Fitting a nanobody to a beta-lactamase

A tyrosine on one helix of a beta-lactamase from Arcobacteraceae lay where two loops of a nanobody met, in a site that mixed hydrophobic and charged side chains. All structures and outcomes described here were computed, and no affinity was measured.

Target sequence: MKKIVLFFILVKSLYAENFNDVTKALEKDDYKNAYTILKSLENKQDKNVLFELARLYDYGCWVRQNISEAVKYYKKAAALGHVEAKYNLGIIYYLGEDNLKNSDGKITACNKYMDEKDDIKPSLAVLQADDKEALNWFLKANKEGHSEAKNSINLICDSKPEICKQK

Starting nanobody: QVQLQESGGGLVQAGGSLRLSCAASAAPWSVPGMGWYRQAPGKERAAAAAAHGPYGLSAADSVKGRFTISRDNAKNTVYLQMNSLKPEDTAVYYCAASRYGEGGERYWGQGTQVTVSS

Modelled complex:
């Protein structure tokens, strides 16, 4: 019993060091190394790993922007309790895929470095804006205490009060 | 802890324009949300515009089409372009940032005064 607890503590500590390497890479804008480590960890059922993978596809950092992949990973992270993933799903559905660009049509969040072809086929259908779906995700994030969720709910409800009358 | 530095406020005549800037001290990847709030005299602080990652969101119908938010993640700076200013836009404008993490934390700048004269 004591050896089993010590083993669990050691495994958890080693896993935390691997994700710390992801954080360090991201802080240095080293998206290639961050992506490589995250892909090696993607099957570990870790909400933080899945969330960061989703963000790389969302913003197009190292990999081409791919909203269908981002939504897939955000939903997995959200199912594991990741609060920011719930909020980011809300943003994606609020704007829709065609509006996930800055005002000049460029993505300014990351420098895109297209170093290799993306093996993942893009979705055939462009994700459309959906205020009801966005509201649902923002409400889930708000219930978990997300600091910006209430403002995003108010943006929808001030412009479309009819969809906010539901309980 | 995130430190926020606002600039660009001032006095402007109605119909004029101002551009507010806010630089954050933390790395852009760890500060996913940035935005602008405003507080007019005798009123509660309310959202004016928000950015999440590279994406801008309009915050209120009263500023729709007049205020544009943008973000330069290389400089970790958010901008608020304010056009067609009206006297009712007079307020203290606060930069706000949300840090990535469990529950998230919101940080505030000290505010910059915007005064629109008729």
């Amino acid at each position: 019993m004591k050896k089993i607890v010590l083993f669990f503590i050691l495994v958890k500590s080693l896993y935390a060091e691997n994700f710390n390497d992801v954080t360090k890479a991201l802080e240095k804008d080293d998206y290639k190394n961050a992506y490589t480590i995250l892909k090696s960890l993607e099957n570990k059922q870790d909400k933080n790993v899945l969330f960061e993978l989703a963000r790389l596809y969302d913003y197009g950092c190292w990999v081409r922007q791919n909203i269908s992949e981002a939504v897939k990973y955000y939903k997995k992270a959200a199912a594991l309790g990741h609060v920011e993933a719930k909020y980011n799903l809300g943003i994606i559905y609020y704007l829709g895929e065609d509006n996930l660009k800055n005002s000049d049509g460029k993505i300014t969040a990351c420098n895109k470095y297209m170093d290799e072809k993306d093996d993942i086929k893009p979705s055939l259908a462009v994700l459309q804006a959906d205020d009801k779906e966005a509201l649902n995700w923002f409400l889930k994030a708000n219930k978990e205490g997300h600091s910006e969720a209430k403002n995003s709910i108010n943006l929808i409800c001030d412009s479309k009060p009819e969809i906010c009358k539901q309980k | 802890q995130v430190q926020l530095q606002e600039s660009g406020g001032g006095l402007v005549q109605a119909g004029g324009s101002l551009r507010l800037s806010c630089a954050a001290s933390a790395a852009p990847w760890s500060v996913p949300g940035m935005g602008w709030y405003r507080q007019a005299p005798g009123k509660e602080r309310a959202a004016a515009a928000a950015a999440h990652g590279p994406y801008g969101l309009s915050a209120a119908d009263s500023v729709k089409g007049r205020f544009t938010i943008s973000r330069d993640n290389a400089k970790n700076t958010v901008y608020l372009q304010m056009n067609s200013l009206k006297p009712e836009d007079t307020a203290v404008y606060y930069c706000a940032a949300s840090r990535y993490g469990e529950g998230g934390e919101r940080y505030w700048g000290q505010g910059t005064q915007v005064t629109v004269s008729s």

With each chain numbered sequentially, rather than by an antibody scheme, that tyrosine was target Y59. Against it rested the binder's W29 from CDR1 and its P54 and Y55 from CDR2, while CDR3 reached target F51, E84, S147 and E148.

The first design combined G56P in CDR2 with G103P in CDR3 and was predicted to strengthen binding. Position 56 only grazed target L95, before and after. G103 had brushed target G145, H146 and S147, whereas P103 packed against H146 and hydrogen-bonded to S147 through its backbone. Elsewhere, binder S58 gained a hydrogen bond to target Y94, L57 stopped packing against that tyrosine, and S98 lost its bond to target E148. Proline restricts a backbone that glycine leaves flexible, so the loops may have been steadied, though neither change could be credited alone. Both were kept.

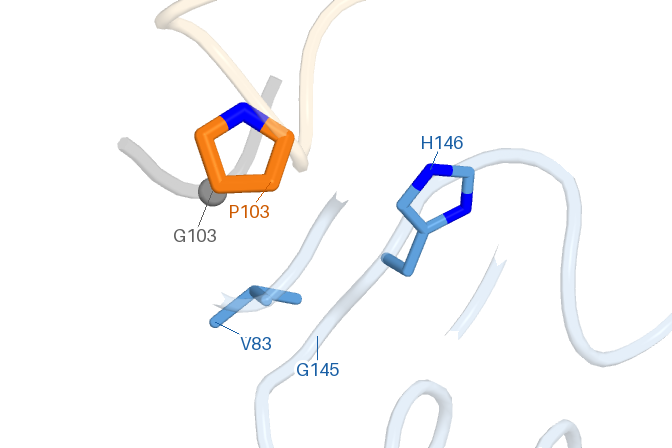
G103P is shown near target V83, G145 and H146, with the old residue gray, the new one orange and the target's residues blue. Here and below, any dashes link polar atoms that lie close in one sampled model; a bond that most other predictions lack is treated as absent in the text.

S98T, in CDR3, left predicted binding about the same and was set aside. Serine had only skirted target S147 and E148, while threonine hydrogen-bonded to E148. Binder Y100 meanwhile traded its contacts with target R55 for similar ones with H82, a rearrangement with no evident net benefit.

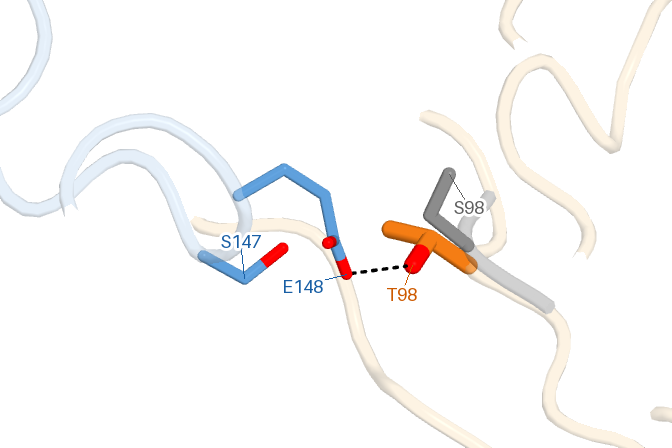
S98T is shown beside target S147 and E148.

With R106N, also in CDR3, predicted binding hardly moved. Arginine had formed a salt bridge with target E148 and a hydrogen bond to the backbone of S147, and the shorter, neutral asparagine made neither. Other hydrogen bonds, to target N151 and Y94, also disappeared, although new packing against target A109 and L155 may have compensated. R106 stayed.

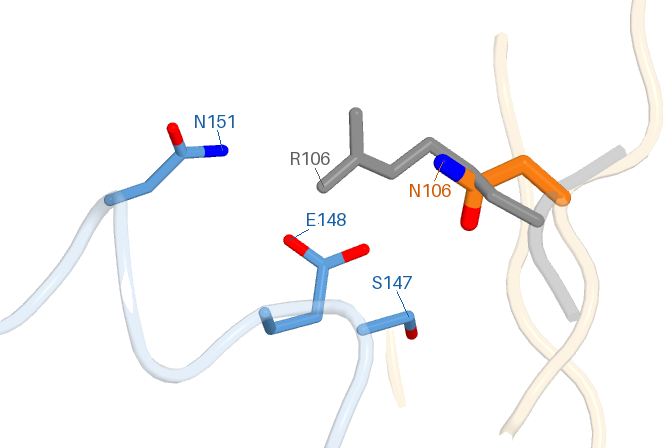
R106N is shown with target S147, E148 and N151.

Y55F, in CDR2, was predicted to weaken binding greatly. Tyrosine had packed against target D58, Y59, L95 and L100 while hydrogen-bonding to Q65 and to both the side chain and backbone of D58. The variant could not be placed reliably on the target. Since phenylalanine lacks only the hydroxyl, that group's bonds probably helped anchor the loop, and Y55 was retained.

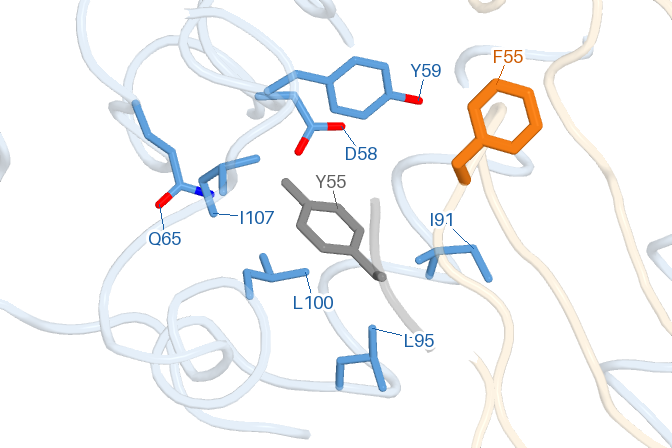
Y55F is laid onto the earlier design's pose among target D58, Y59, Q65, L95 and L100.

The same substitution in CDR3, Y100F, made no appreciable difference to predicted binding. Phenylalanine preserved the packing against target F51, R55 and E84 and gave up only a hydrogen bond to R55. This hydroxyl therefore appeared dispensable, but removing it offered no advantage, and the change was not adopted.

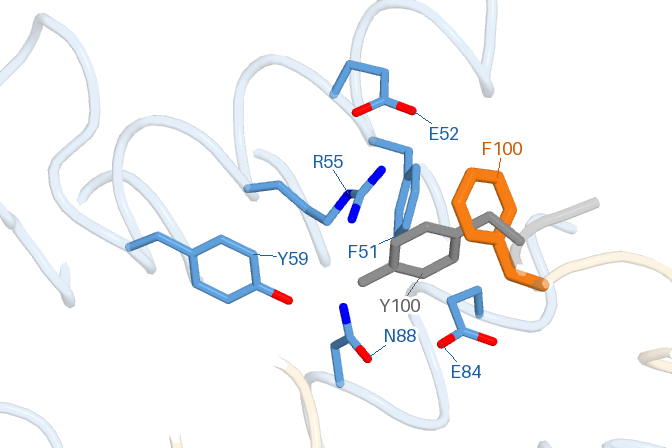
Y100F is shown with target F51, R55 and E84.

A large weakening of binding was predicted for Y55R, which was discarded. Arginine formed a salt bridge with target D58, packed against Y59 and L100, and bonded to the backbone of L100. However, tyrosine's hydrogen bonds to target Q65 and the D58 backbone were gone, as were its packing against L95 and the contact of binder W29 with target C61. A complementary charge apparently could not replace the fit of the ring and its hydroxyl.

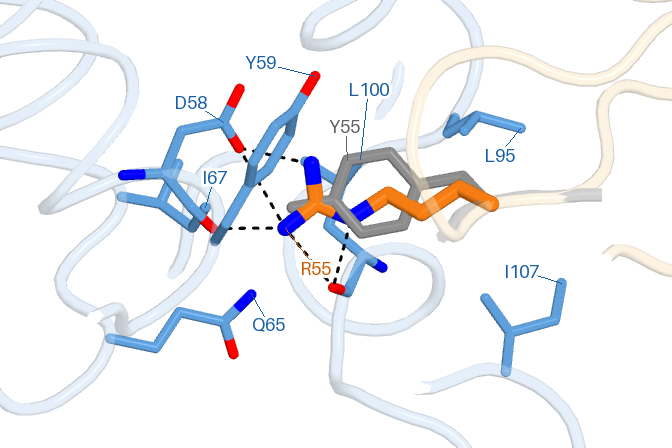
Y55R is shown among target D58, Y59, Q65, L95 and L100.

P28S, in CDR1, was predicted to strengthen binding and joined the two prolines in the best design so far. Neither residue made a lasting contact with the target, so the contacts did not explain the gain. A more flexible backbone next to binder W29 was one possible cause.

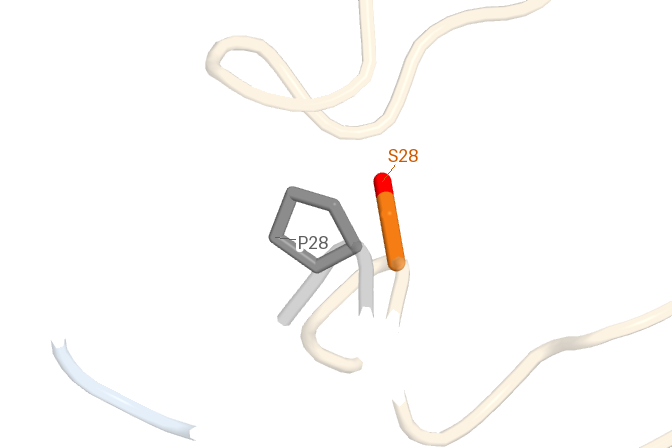
P28S is shown with no target residue near enough to draw.

Y100P sharply weakened predicted binding and was dropped. Tyrosine had rested against target F51 and E84, whereas the variant had no dependable bound arrangement. Proline may have been too short to cover that surface, or may have bent CDR3 away from it.

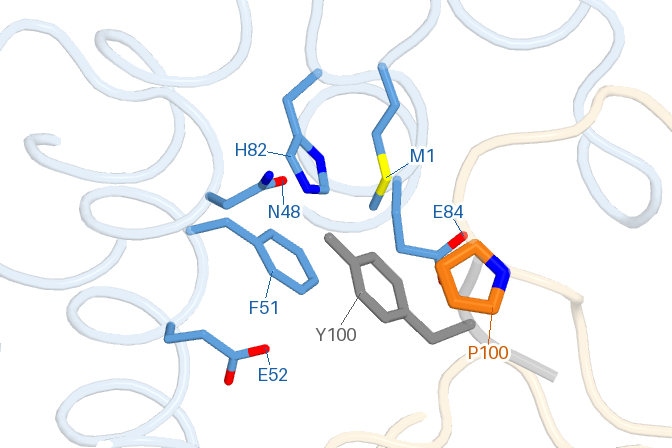
Y100P is shown with target N48, F51, H82 and E84.

For P54V, in CDR2, the prediction was much weaker binding. Proline had lain against target Y59, and with valine the complex was too uncertain for contacts to be read. Both side chains are small and nonpolar, which suggested that proline's ring shape or its hold on the backbone mattered. P54 remained.

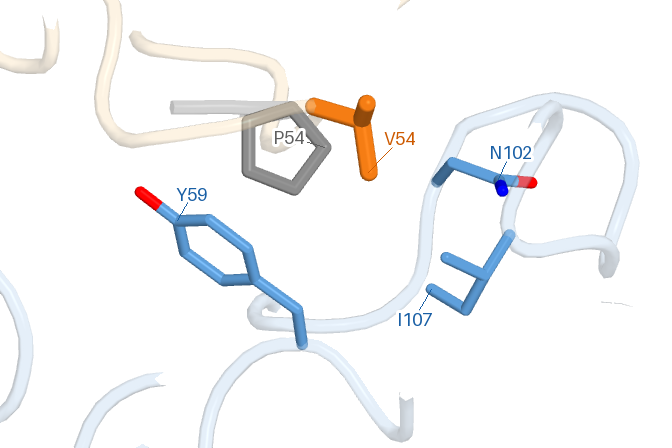
P54V is shown near target Y59, N102 and I107.

P56S was predicted to weaken binding, so P56 was kept. In the best design so far, this proline packed against target S103, while serine merely brushed target L95. Lost packing or a looser CDR2 could each have accounted for the decline.

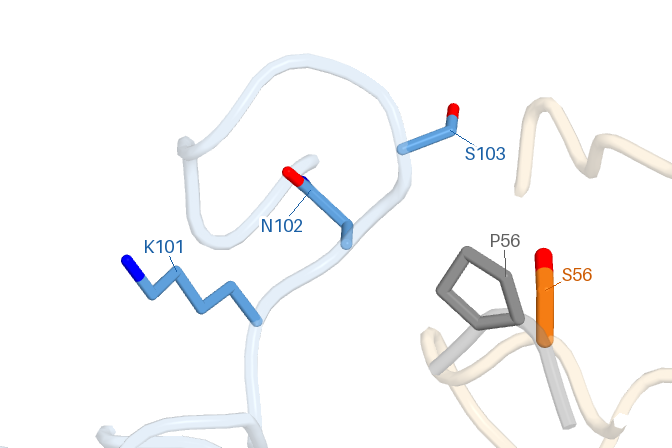
P56S is shown beside target K101, N102 and S103.

Together, P54G and Y100P were predicted to weaken binding severely, and neither was carried forward. They replaced the residues touching target Y59 and target F51 and E84, respectively, and no trustworthy pose emerged. Because Y100P had already caused a large loss alone, the effect of glycine remained unknown.

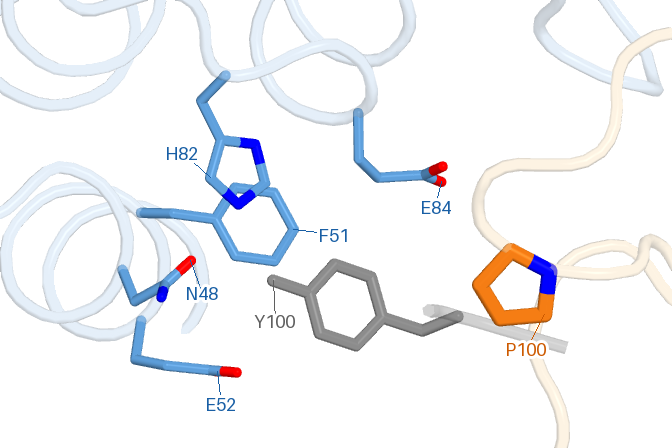
Y100P from the paired change is laid onto the earlier design's pose near target F51, H82 and E84.

Y100L strengthened predicted binding and became part of the best design so far. Leucine packed against target F51 and E84 as tyrosine had, so an aromatic ring seemed unnecessary. Around it, binder E102 gained a salt bridge with target K47 and S98 a hydrogen bond to target E148, while G104 lost a backbone hydrogen bond to target G145. The smaller hydrophobic side chain may have let CDR3 settle differently, without the constraint imposed by proline.

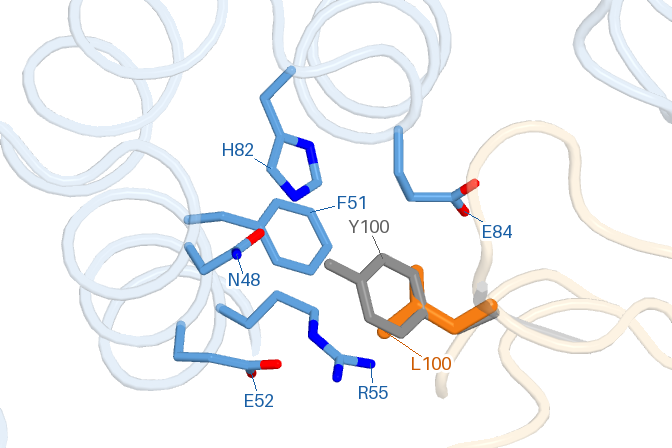
Y100L is shown with target F51, R55, H82 and E84.

Predicted binding was essentially unchanged by E102S, in CDR3, and glutamate stayed. Serine lost the salt bridge with target K47 and found no steady partner, and binder S98 let go of target E148. In exchange, binder P32 and H52 engaged target E84, and S58 packed against target L155. Either these contacts offset the losses or the salt bridge had contributed little.

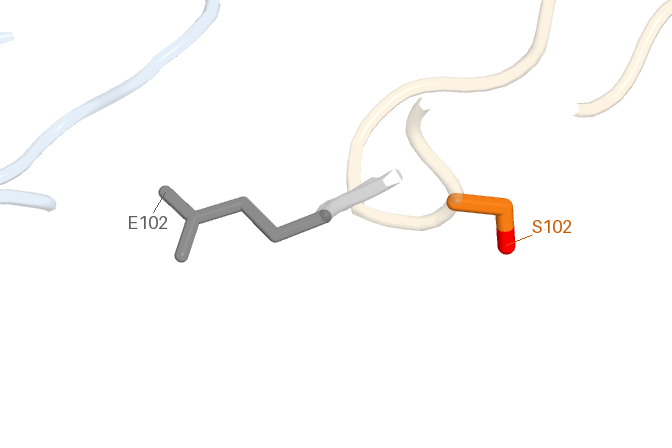
E102S is shown with the old binder laid onto the new pose and no target residue near enough to draw.

G104S, in the same loop, had little effect on predicted binding and was not taken up. Where glycine had scarcely reached target S147, serine hydrogen-bonded to its side chain and backbone. Binder S98 lost its bond to target E148, however, which may have cancelled the benefit.

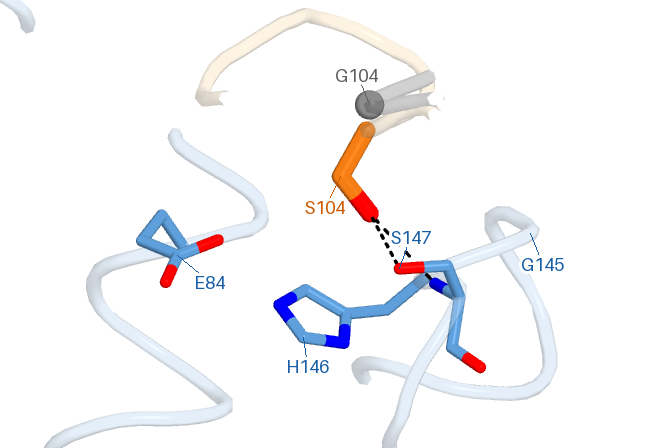
G104S is shown near target E84, G145, H146 and S147.

Y55D was predicted to weaken binding by a wide margin and was rejected. The nanobody took a different pose, in which aspartate lay against target K101 and N102 and hydrogen-bonded to S103, abandoning tyrosine's contacts around target D58, Y59 and Q65. Aspartate was probably too short to fill that space, and its charge may have been repelled by D58.

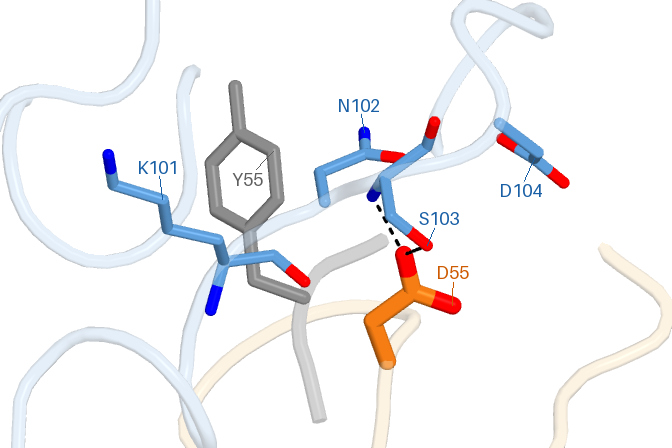
Y55D is shown near target K101, N102, S103 and D104, with the old binder laid onto the new pose.

The best design overall carried P28S, G56P, Y100L and G103P. It had a confidently modelled interface and was predicted to bind far more strongly than the starting nanobody.

Final nanobody: QVQLQESGGGLVQAGGSLRLSCAASAASWSVPGMGWYRQAPGKERAAAAAAHGPYPLSAADSVKGRFTISRDNAKNTVYLQMNSLKPEDTAVYYCAASRLGEPGERYWGQGTQVTVSS

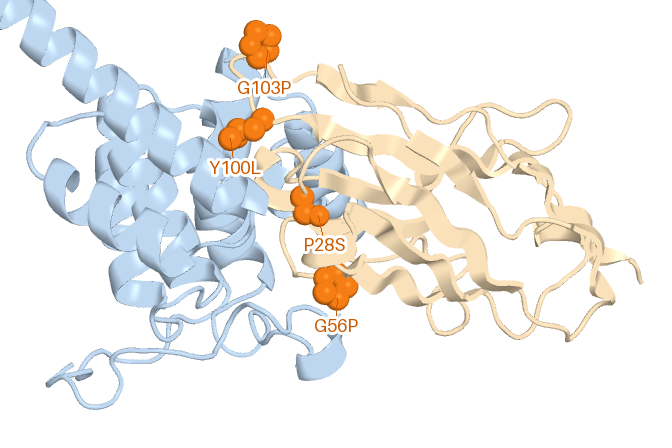
The whole final complex is shown with the target pale blue, the binder pale orange and the side chains that differ from the start as orange spheres.

Against this target, the predictions favored a binder with tyrosine at 55, supplying both a ring for target Y59, L95 and L100 and a hydroxyl for D58 and Q65, flanked by prolines at 54 and 56. At binder position 100 they favored a sizeable hydrophobic side chain against target F51 and E84, with leucine the best of those tried. Serine was preferred to proline at 28, while P103 was supported only as part of a pair. Binder W29 among target L26, Y31, L56 and Y59, H52 against target Y87 and N88, and L57 against target I91 and L95 also carried the modelled interface, though none was varied.

Adding or removing polar contacts at binder positions 98, 102, 104 and 106 made little predicted difference. The choices to avoid, on these predictions, were phenylalanine, arginine or aspartate at 55, valine at 54, serine at 56 and proline at 100.